User: The target is a HicB family protein from Bacillota: MISSLMEYNGYHAKVEFDQEDQIFIGLVLGINDSLNFHGESVKELTQSMHDCIDNYFDYCKKIGKEPERDFHKA

The starting nanobody, numbered sequentially: ELQLVESGGGLVQAGGSLTVSCAASGETGVIVRMGWSRQAPGKERELVAVISLRGRTRYADTVKGRFTISRDNAKNTLYLQMNSLKPEDTAMYYCAAGNRSSDDFDYWGQGTQVTVSG

Structure prediction before any mutation:
């Protein structure tokens, strides 16, 4: 059974399966900014999560924004 | 935050054609579902067309064979090509998008008016 929560760099993501397109969709939780990612395998999905969050930090740095943090996870 | 802006609406005669567009901007997350809904005066909002992340499409029976939904992932733009337009197609057309595998869209545009006379 695949865990519904993935973790990277202090962020957590819920994973859903898109049956129509046959892909996994990851949704980052606990922040107002919309971050999600997708992949056809656990390996792809993991890499996509890392890229998504790393790109978010780079974007925030470029525009002078403080990256939002997940503050409601157990 | 994802923002959706429709354009291309207008007045067209029955039997004519029109393309409406929807530009998505702001948030760069994966848009899993996009679609067009319409609402005519005094009627409920009707889902007209949906397109998935991988390009699978679904249409309402009332427009099947006449309307074509497409998306350009490089431009983050959604299109609706409307052919053989009828007065019954007169409505405000709304772009919609979601980050989930569902037709319960999270983001909506303000709409573009299509009026079919004749």
């Amino acid at each position: 059974m695949i865990s519904s929560l993935m973790e990277y760099n202090g962020y957590h993501a819920k994973v859903e399966f898109d049956q129509e397109d046959q892909i996994f969709i990851g949704l980052v939780l606990g922040i107002n900014d919309s971050l999600n990612f997708h992949g056809e395998s656990v390996k792809e999905l993991t890499q996509s999560m890392h890229d998504c969050i790393d790109n978010y930090f780079d974007y925030c740095k470029k525009i002078g924004k403080e990256p939002e943090r997940d503050f409601h996870k157990a | 935050e994802l923002q959706l802006v429709e354009s291309g609406g207008g007045l067209v005669q029955a039997g004519g054609s029109l393309t409406v567009s929807c530009a998505a901007s702001g948030e760069t997350g994966v848009i899993v579902r996009m679609g067009w809904s319409r609402q005519a005066p005094g009627k409920e909002r009707e889902l007209v067309a949906v397109i998935s992340l991988r390009g699978r499409t679904r249409y309402a029976d009332t427009v099947k064979g006449r309307f074509t939904i497409s998306r350009d992932n490089a431009k983050n733009t959604l299109y609706l090509q409307m052919n053989s337009l009828k007065p019954e197609d007169t409505a405000m057309y709304y772009c919609a998008a979601g980050n989930r595998s569902s037709d319960d869209f999270d983001y909506w545009g303000q709409g573009t008016q299509v009026t079919v006379s004749g």

Advisor: All structures and outcomes here are computed, not measured.

User: What about arginine in place of binder Glu27, near target Asp33, and lysine in place of Arg54, which contacts target Asp21, Ile23 and Glu40?

Advisor: The pair is predicted to strengthen binding and carries forward. Lys54 keeps the Glu40 salt bridge, while Arg27 grazes target Tyr59. Relieving repulsion with Asp33 may help.

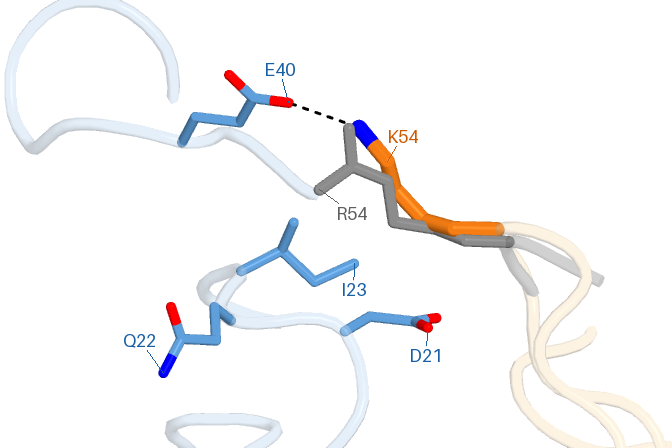
Lysine (orange) in place of Arg54 (gray), with target Asp21 and Glu40 (blue). These views use one predicted model apiece and draw its polar contacts as dashes; the text goes by what most predictions agree on, which may be fewer bonds.

User: Threonine in place of Leu53, which contacts target Asp21 and His38, and glutamine in place of Arg58, salt-bridged to target Glu20?

Advisor: This greatly underperforms the best design so far in silico. No reliable binding arrangement emerges; lost packing or charge pairing could be responsible.

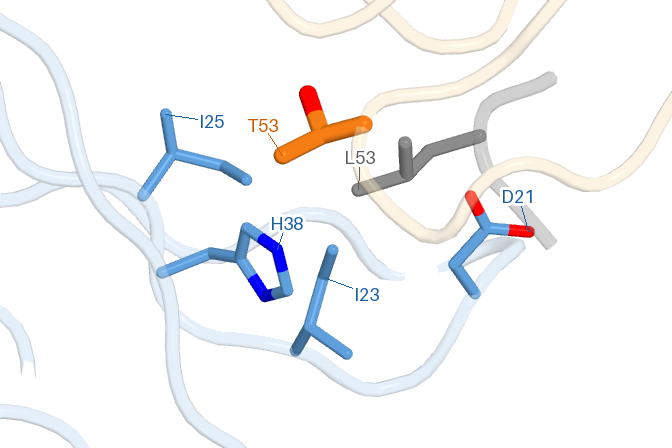
Threonine in place of Leu53, with target Asp21 and His38.

User: Glutamate in place of Gly29, which grazes target Ser34 and Asn36, and arginine in place of Ser101, hydrogen-bonded to target Asp18?

Advisor: Binding is far less likely, by the model. The nanobody's placement is uncertain, so contacts cannot explain why.

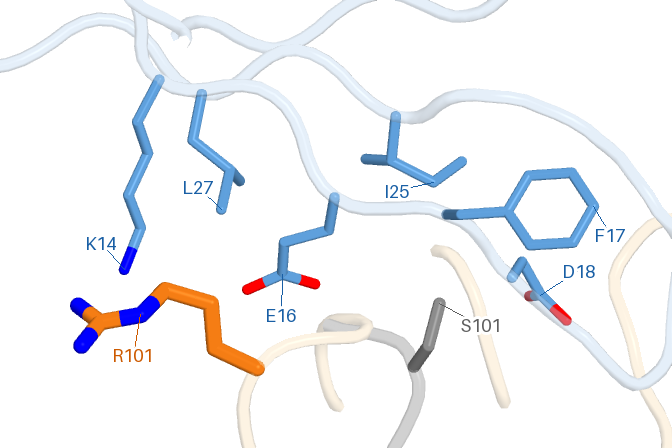
Arginine in place of Ser101, overlaid on the earlier pose, with target Glu16 and Asp18.

User: Arginine in place of Asn99, which hydrogen-bonds to target Ser34?

Advisor: This change is expected to enhance affinity and is kept. Arg99 lies against target Ser34 and Asn36, and its backbone hydrogen-bonds to Asn36. Binder Arg27 gains a bond to Ser34's backbone and Val30 reaches target Phe37, suggesting a closer fit along this stretch.

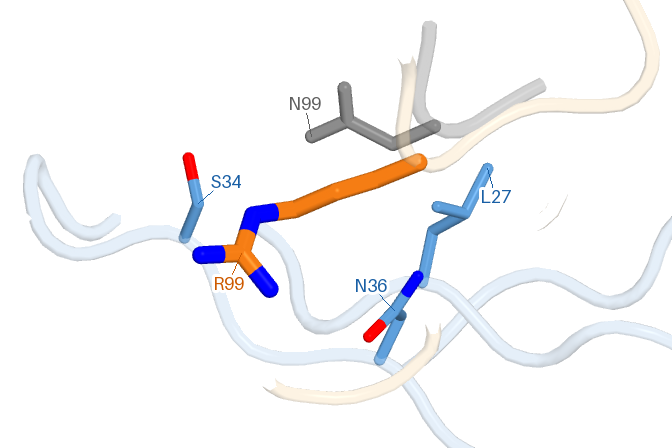
Arginine in place of Asn99, with target Ser34 and Asn36.

User: Histidine in place of Lys54, serine in place of Arg99 and arginine in place of Ser101? Their current target partners include Glu40, Asn36 and Asp18, respectively.

Advisor: Together they are predicted to destabilize the complex severely. No dependable structure results, perhaps through a lost salt bridge or crowding at 101.

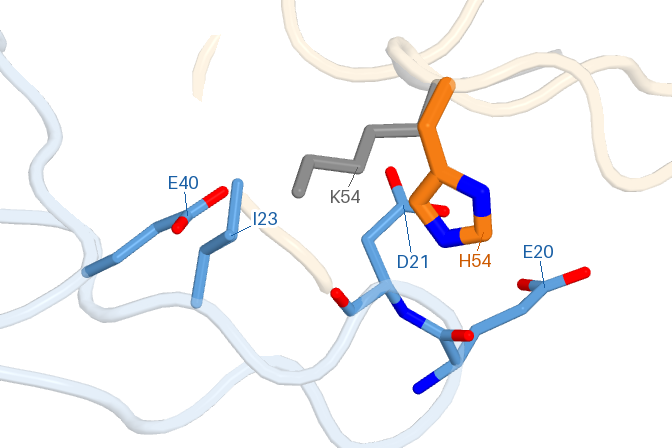
Histidine in place of Lys54, overlaid on the earlier pose, with target Asp21 and Glu40.

User: Histidine in place of Arg99, which rests on target Ser34 and Asn36?

Advisor: Predicted binding is about the same, so arginine stays. His99 retains the packing and backbone bond with Asn36, which may matter more than charge.

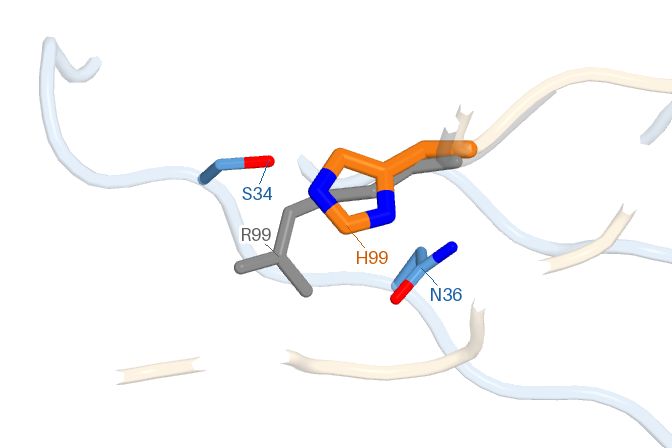
Histidine in place of Arg99, with target Ser34 and Asn36.

User: Phenylalanine in place of Val30, arginine in place of Lys54 and leucine in place of Arg100? Val30 covers target Asn36, Phe37 and His38; the others pair with target Glu40 and Glu16.

Advisor: This round is expected to reduce affinity sharply. Phe30 touches only Asn36, Leu100 trades its salt bridge for packing, and binder Arg33 loses its bridges to target Asp18 and Glu20. Arg54 regains its original contacts, so the other two changes seem likelier causes.

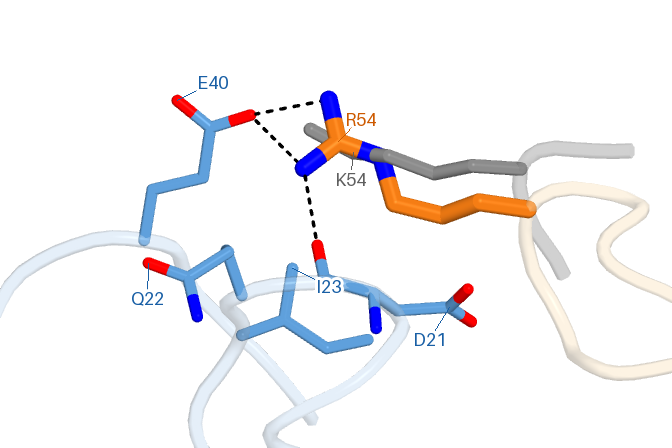
Arginine in place of Lys54, with target Asp21, Ile23 and Glu40.

User: Tryptophan in place of Arg27, which contacts target Ser34 and Tyr59, and histidines in place of Arg56 and Arg58, salt-bridged to target Asp21 and Glu20?

Advisor: The variant roughly ties in silico and is not kept. Trp27 spreads across target Leu35, Asn55, Tyr56 and Tyr59, while the histidines hydrogen-bond to the acids. Added packing may offset the lost salt bridges.

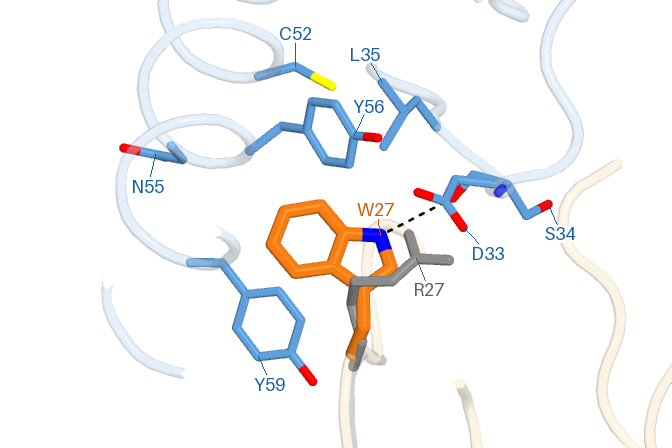
Tryptophan in place of Arg27, with target Leu35, Tyr56 and Tyr59.

User: Alanine in place of Ser101, which hydrogen-bonds to target Asp18?

Advisor: Alanine is predicted to stabilize the complex and joins the best design so far. It still touches Asp18, without the hydrogen bond. Possibly that bond does not repay the cost of stripping water from serine's hydroxyl.

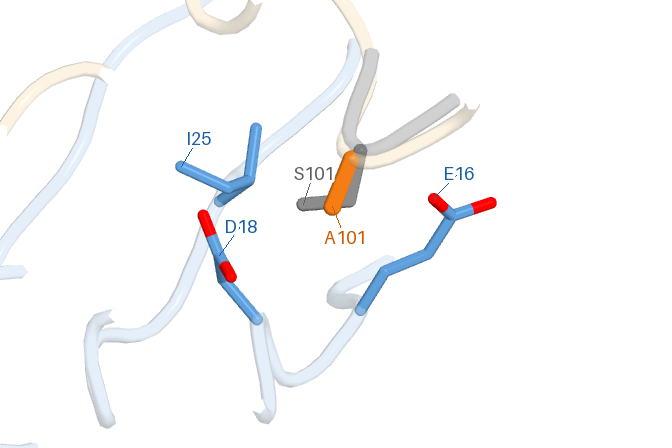
Alanine in place of Ser101, with target Asp18.

User: Lysine in place of Arg27, aspartate in place of Ser52 and asparagine in place of Leu53? Arg27 bonds to target Ser34, the others to target Asp21.

Advisor: The model makes binding much less likely and finds no convincing placement. Asp52 may repel Asp21, and Asn53 may sacrifice leucine's packing against target His38.

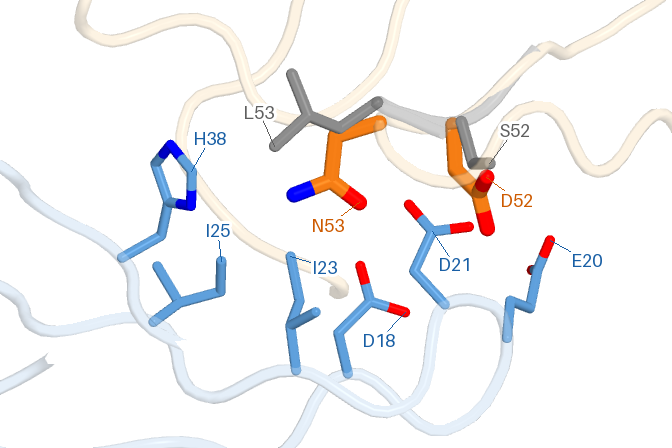
Aspartate and asparagine in place of Ser52 and Leu53, overlaid on the earlier pose, with target Asp21 and His38.

User: Valine in place of Arg27, which contacts target Ser34 and Tyr59, and tyrosine in place of Ala101, against target Asp18?

Advisor: Binding is predicted to weaken greatly. Val27 makes no lasting contact, while Tyr101 still touches only Asp18. Lost reach at 27 or excess bulk at 101 could explain it.

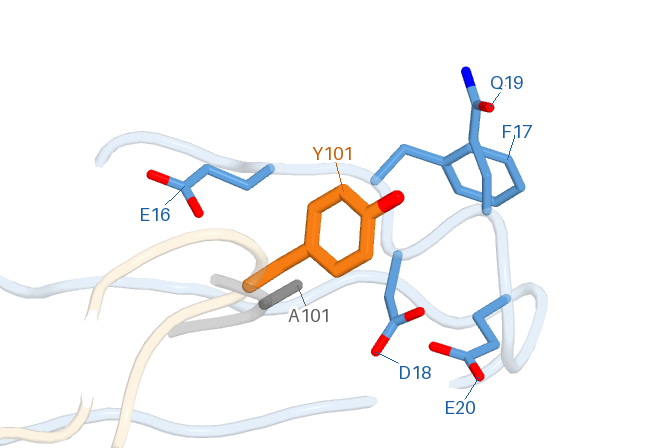
Tyrosine in place of Ala101, with target Asp18.

User: Lysine in place of both Gly29 and Arg99, beside target Asn36, and serine in place of Lys54, paired with target Glu40?

Advisor: These underperform by a wide margin in silico. The bound geometry is unresolved, though losing the Glu40 salt bridge plausibly contributes.

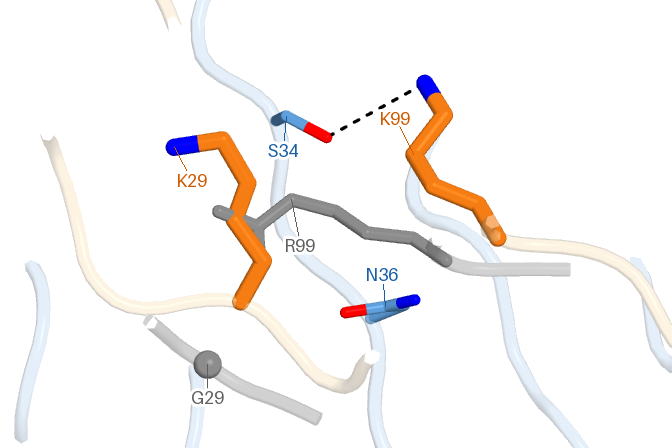
Lysines in place of Gly29 and Arg99, with target Ser34 and Asn36.

User: Leucine in place of both Gly29 and Arg99, beside target Asn36, and threonine in place of Ser52, hydrogen-bonded to target Asp21?

Advisor: The trio outperforms in silico and carries forward. Leu29 meets target Ser34, Leu99 keeps just the backbone bond to Asn36, and Thr52 keeps its bond while packing against target Glu20 and Asp21. Binder Glu1 also bonds to Ser34, though it nears acidic target Asp33. Extra packing may help, but no single change can be credited.

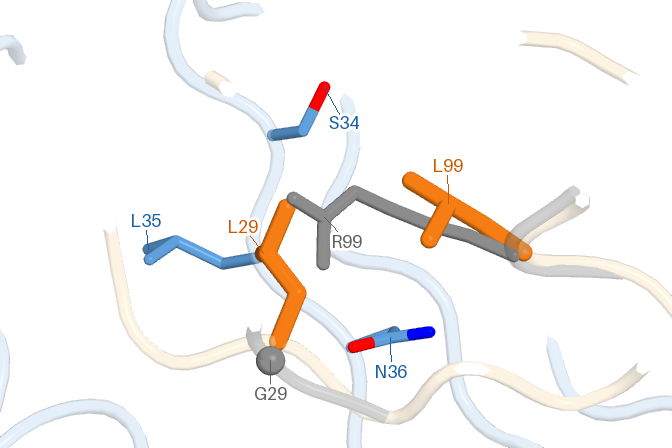
Leucines in place of Gly29 and Arg99, with target Ser34 and Asn36.

User: Glutamate in place of Arg27, which bonds to the target's Ser34 backbone and leans on Tyr59?

Advisor: That is expected to reduce affinity. Glu27 only brushes Tyr59, and both it and binder Glu1 lose their bonds to Ser34's backbone. An acid probably suits the surroundings of target Asp33 poorly.

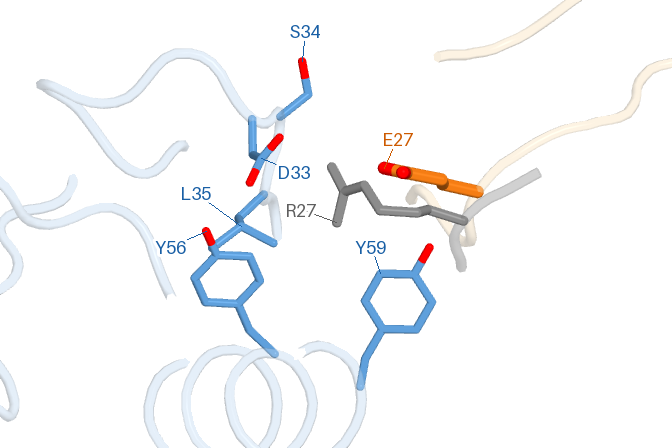
Glutamate in place of Arg27, with target Asp33, Ser34 and Tyr59.

User: Tyrosine in place of Val30, which lies along target Asn36, Phe37 and His38?

Advisor: This variant is less likely to bind, by the model. Tyr30 keeps the same partners, so the contacts leave the decline unexplained.

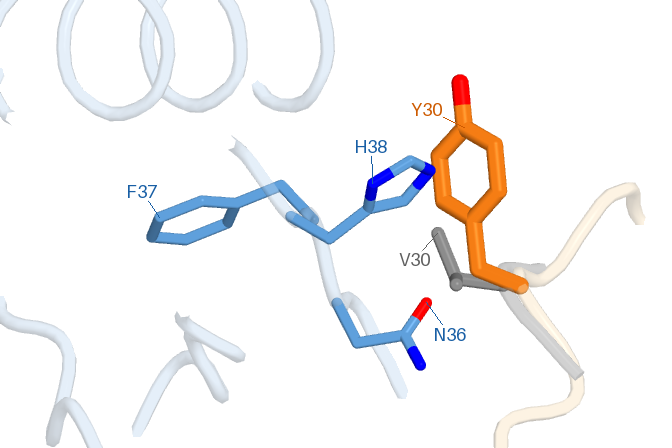
Tyrosine in place of Val30, with target Asn36, Phe37 and His38.

User: Asparagine in place of Leu29, against target Ser34, and glutamine in place of Val30, on that same Asn36 strand?

Advisor: The pair is predicted to destabilize the complex substantially. Asn29 has no stable partner, and Gln30 gains hydrogen bonds but leaves target Phe37 and His38. Polar bonds apparently cannot replace nonpolar packing here.

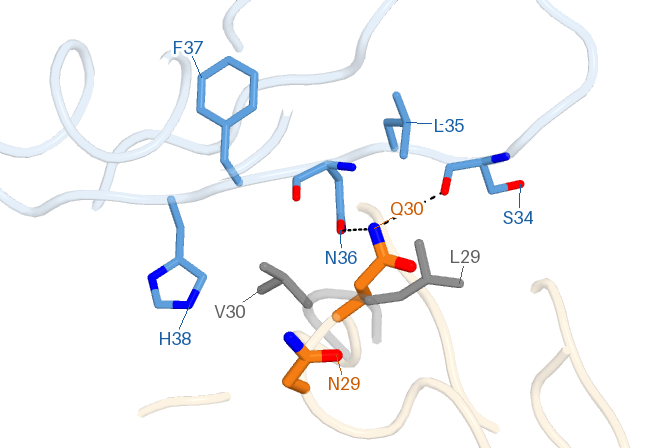
Asparagine and glutamine in place of Leu29 and Val30, with target Ser34, Asn36 and His38.

User: Lysine in place of Arg100, which pairs with target Glu16 near target Lys14 and Leu27?

Advisor: Expected affinity hardly moves, and arginine stays. Lys100 only skims Glu16; less repulsion from Lys14 may balance the lost salt bridge.

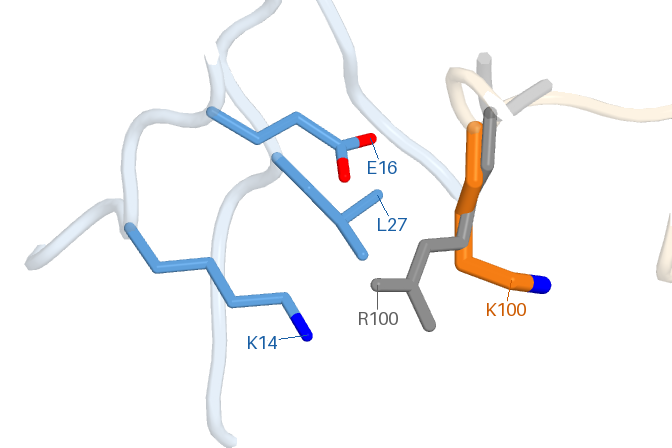
Lysine in place of Arg100, with target Lys14 and Glu16.

User: Valine in place of Ala101, against target Asp18?

Advisor: The two perform alike in silico, so alanine remains. Val101 adds contacts with target Glu16 and Ile25, suggesting room for a slightly larger side chain but little benefit.

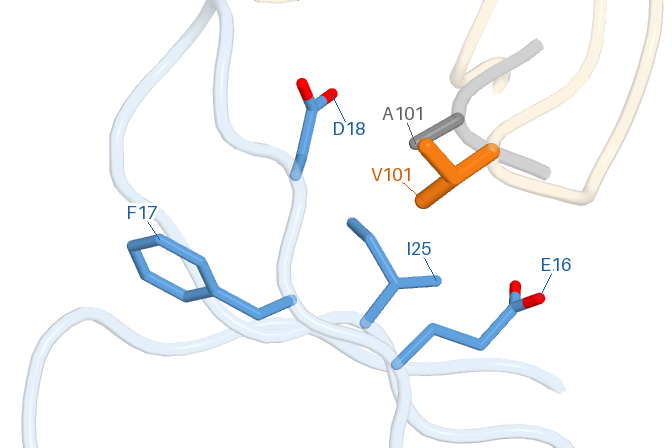
Valine in place of Ala101, with target Glu16, Asp18 and Ile25.

User: Which design is best overall?

Advisor: The one with Arg27, Leu29, Thr52, Lys54, Leu99 and Ala101, which far outperforms the start in silico and has a confidently predicted interface: ELQLVESGGGLVQAGGSLTVSCAASGRTLVIVRMGWSRQAPGKERELVAVITLKGRTRYADTVKGRFTISRDNAKNTLYLQMNSLKPEDTAMYYCAAGLRASDDFDYWGQGTQVTVSG

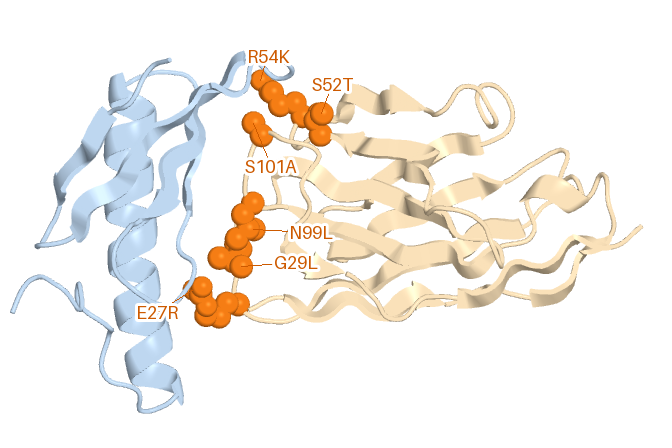
The final complex, with the target pale blue, the binder pale orange and changed side chains as orange spheres.

User: What does this target want from a binder?

Advisor: The predictions favor positive side chains at binder positions 33, 54 and 58, facing target Asp18, Glu20 and Glu40, with Thr52 and Leu53 holding target Asp21. Along target Ser34 to His38, they favor nonpolar packing from Leu29 and compact Val30, backbone hydrogen bonds from 30 and 99, and a long side chain at 27 that reaches target Tyr59. Position 101 does best small and nonpolar.

They disfavor glutamate at 27 and tyrosine at 30. Bulky residues at 101, an acid at 52 and polar residues at 29, 30 or 53 also look risky, though those appear only alongside other changes.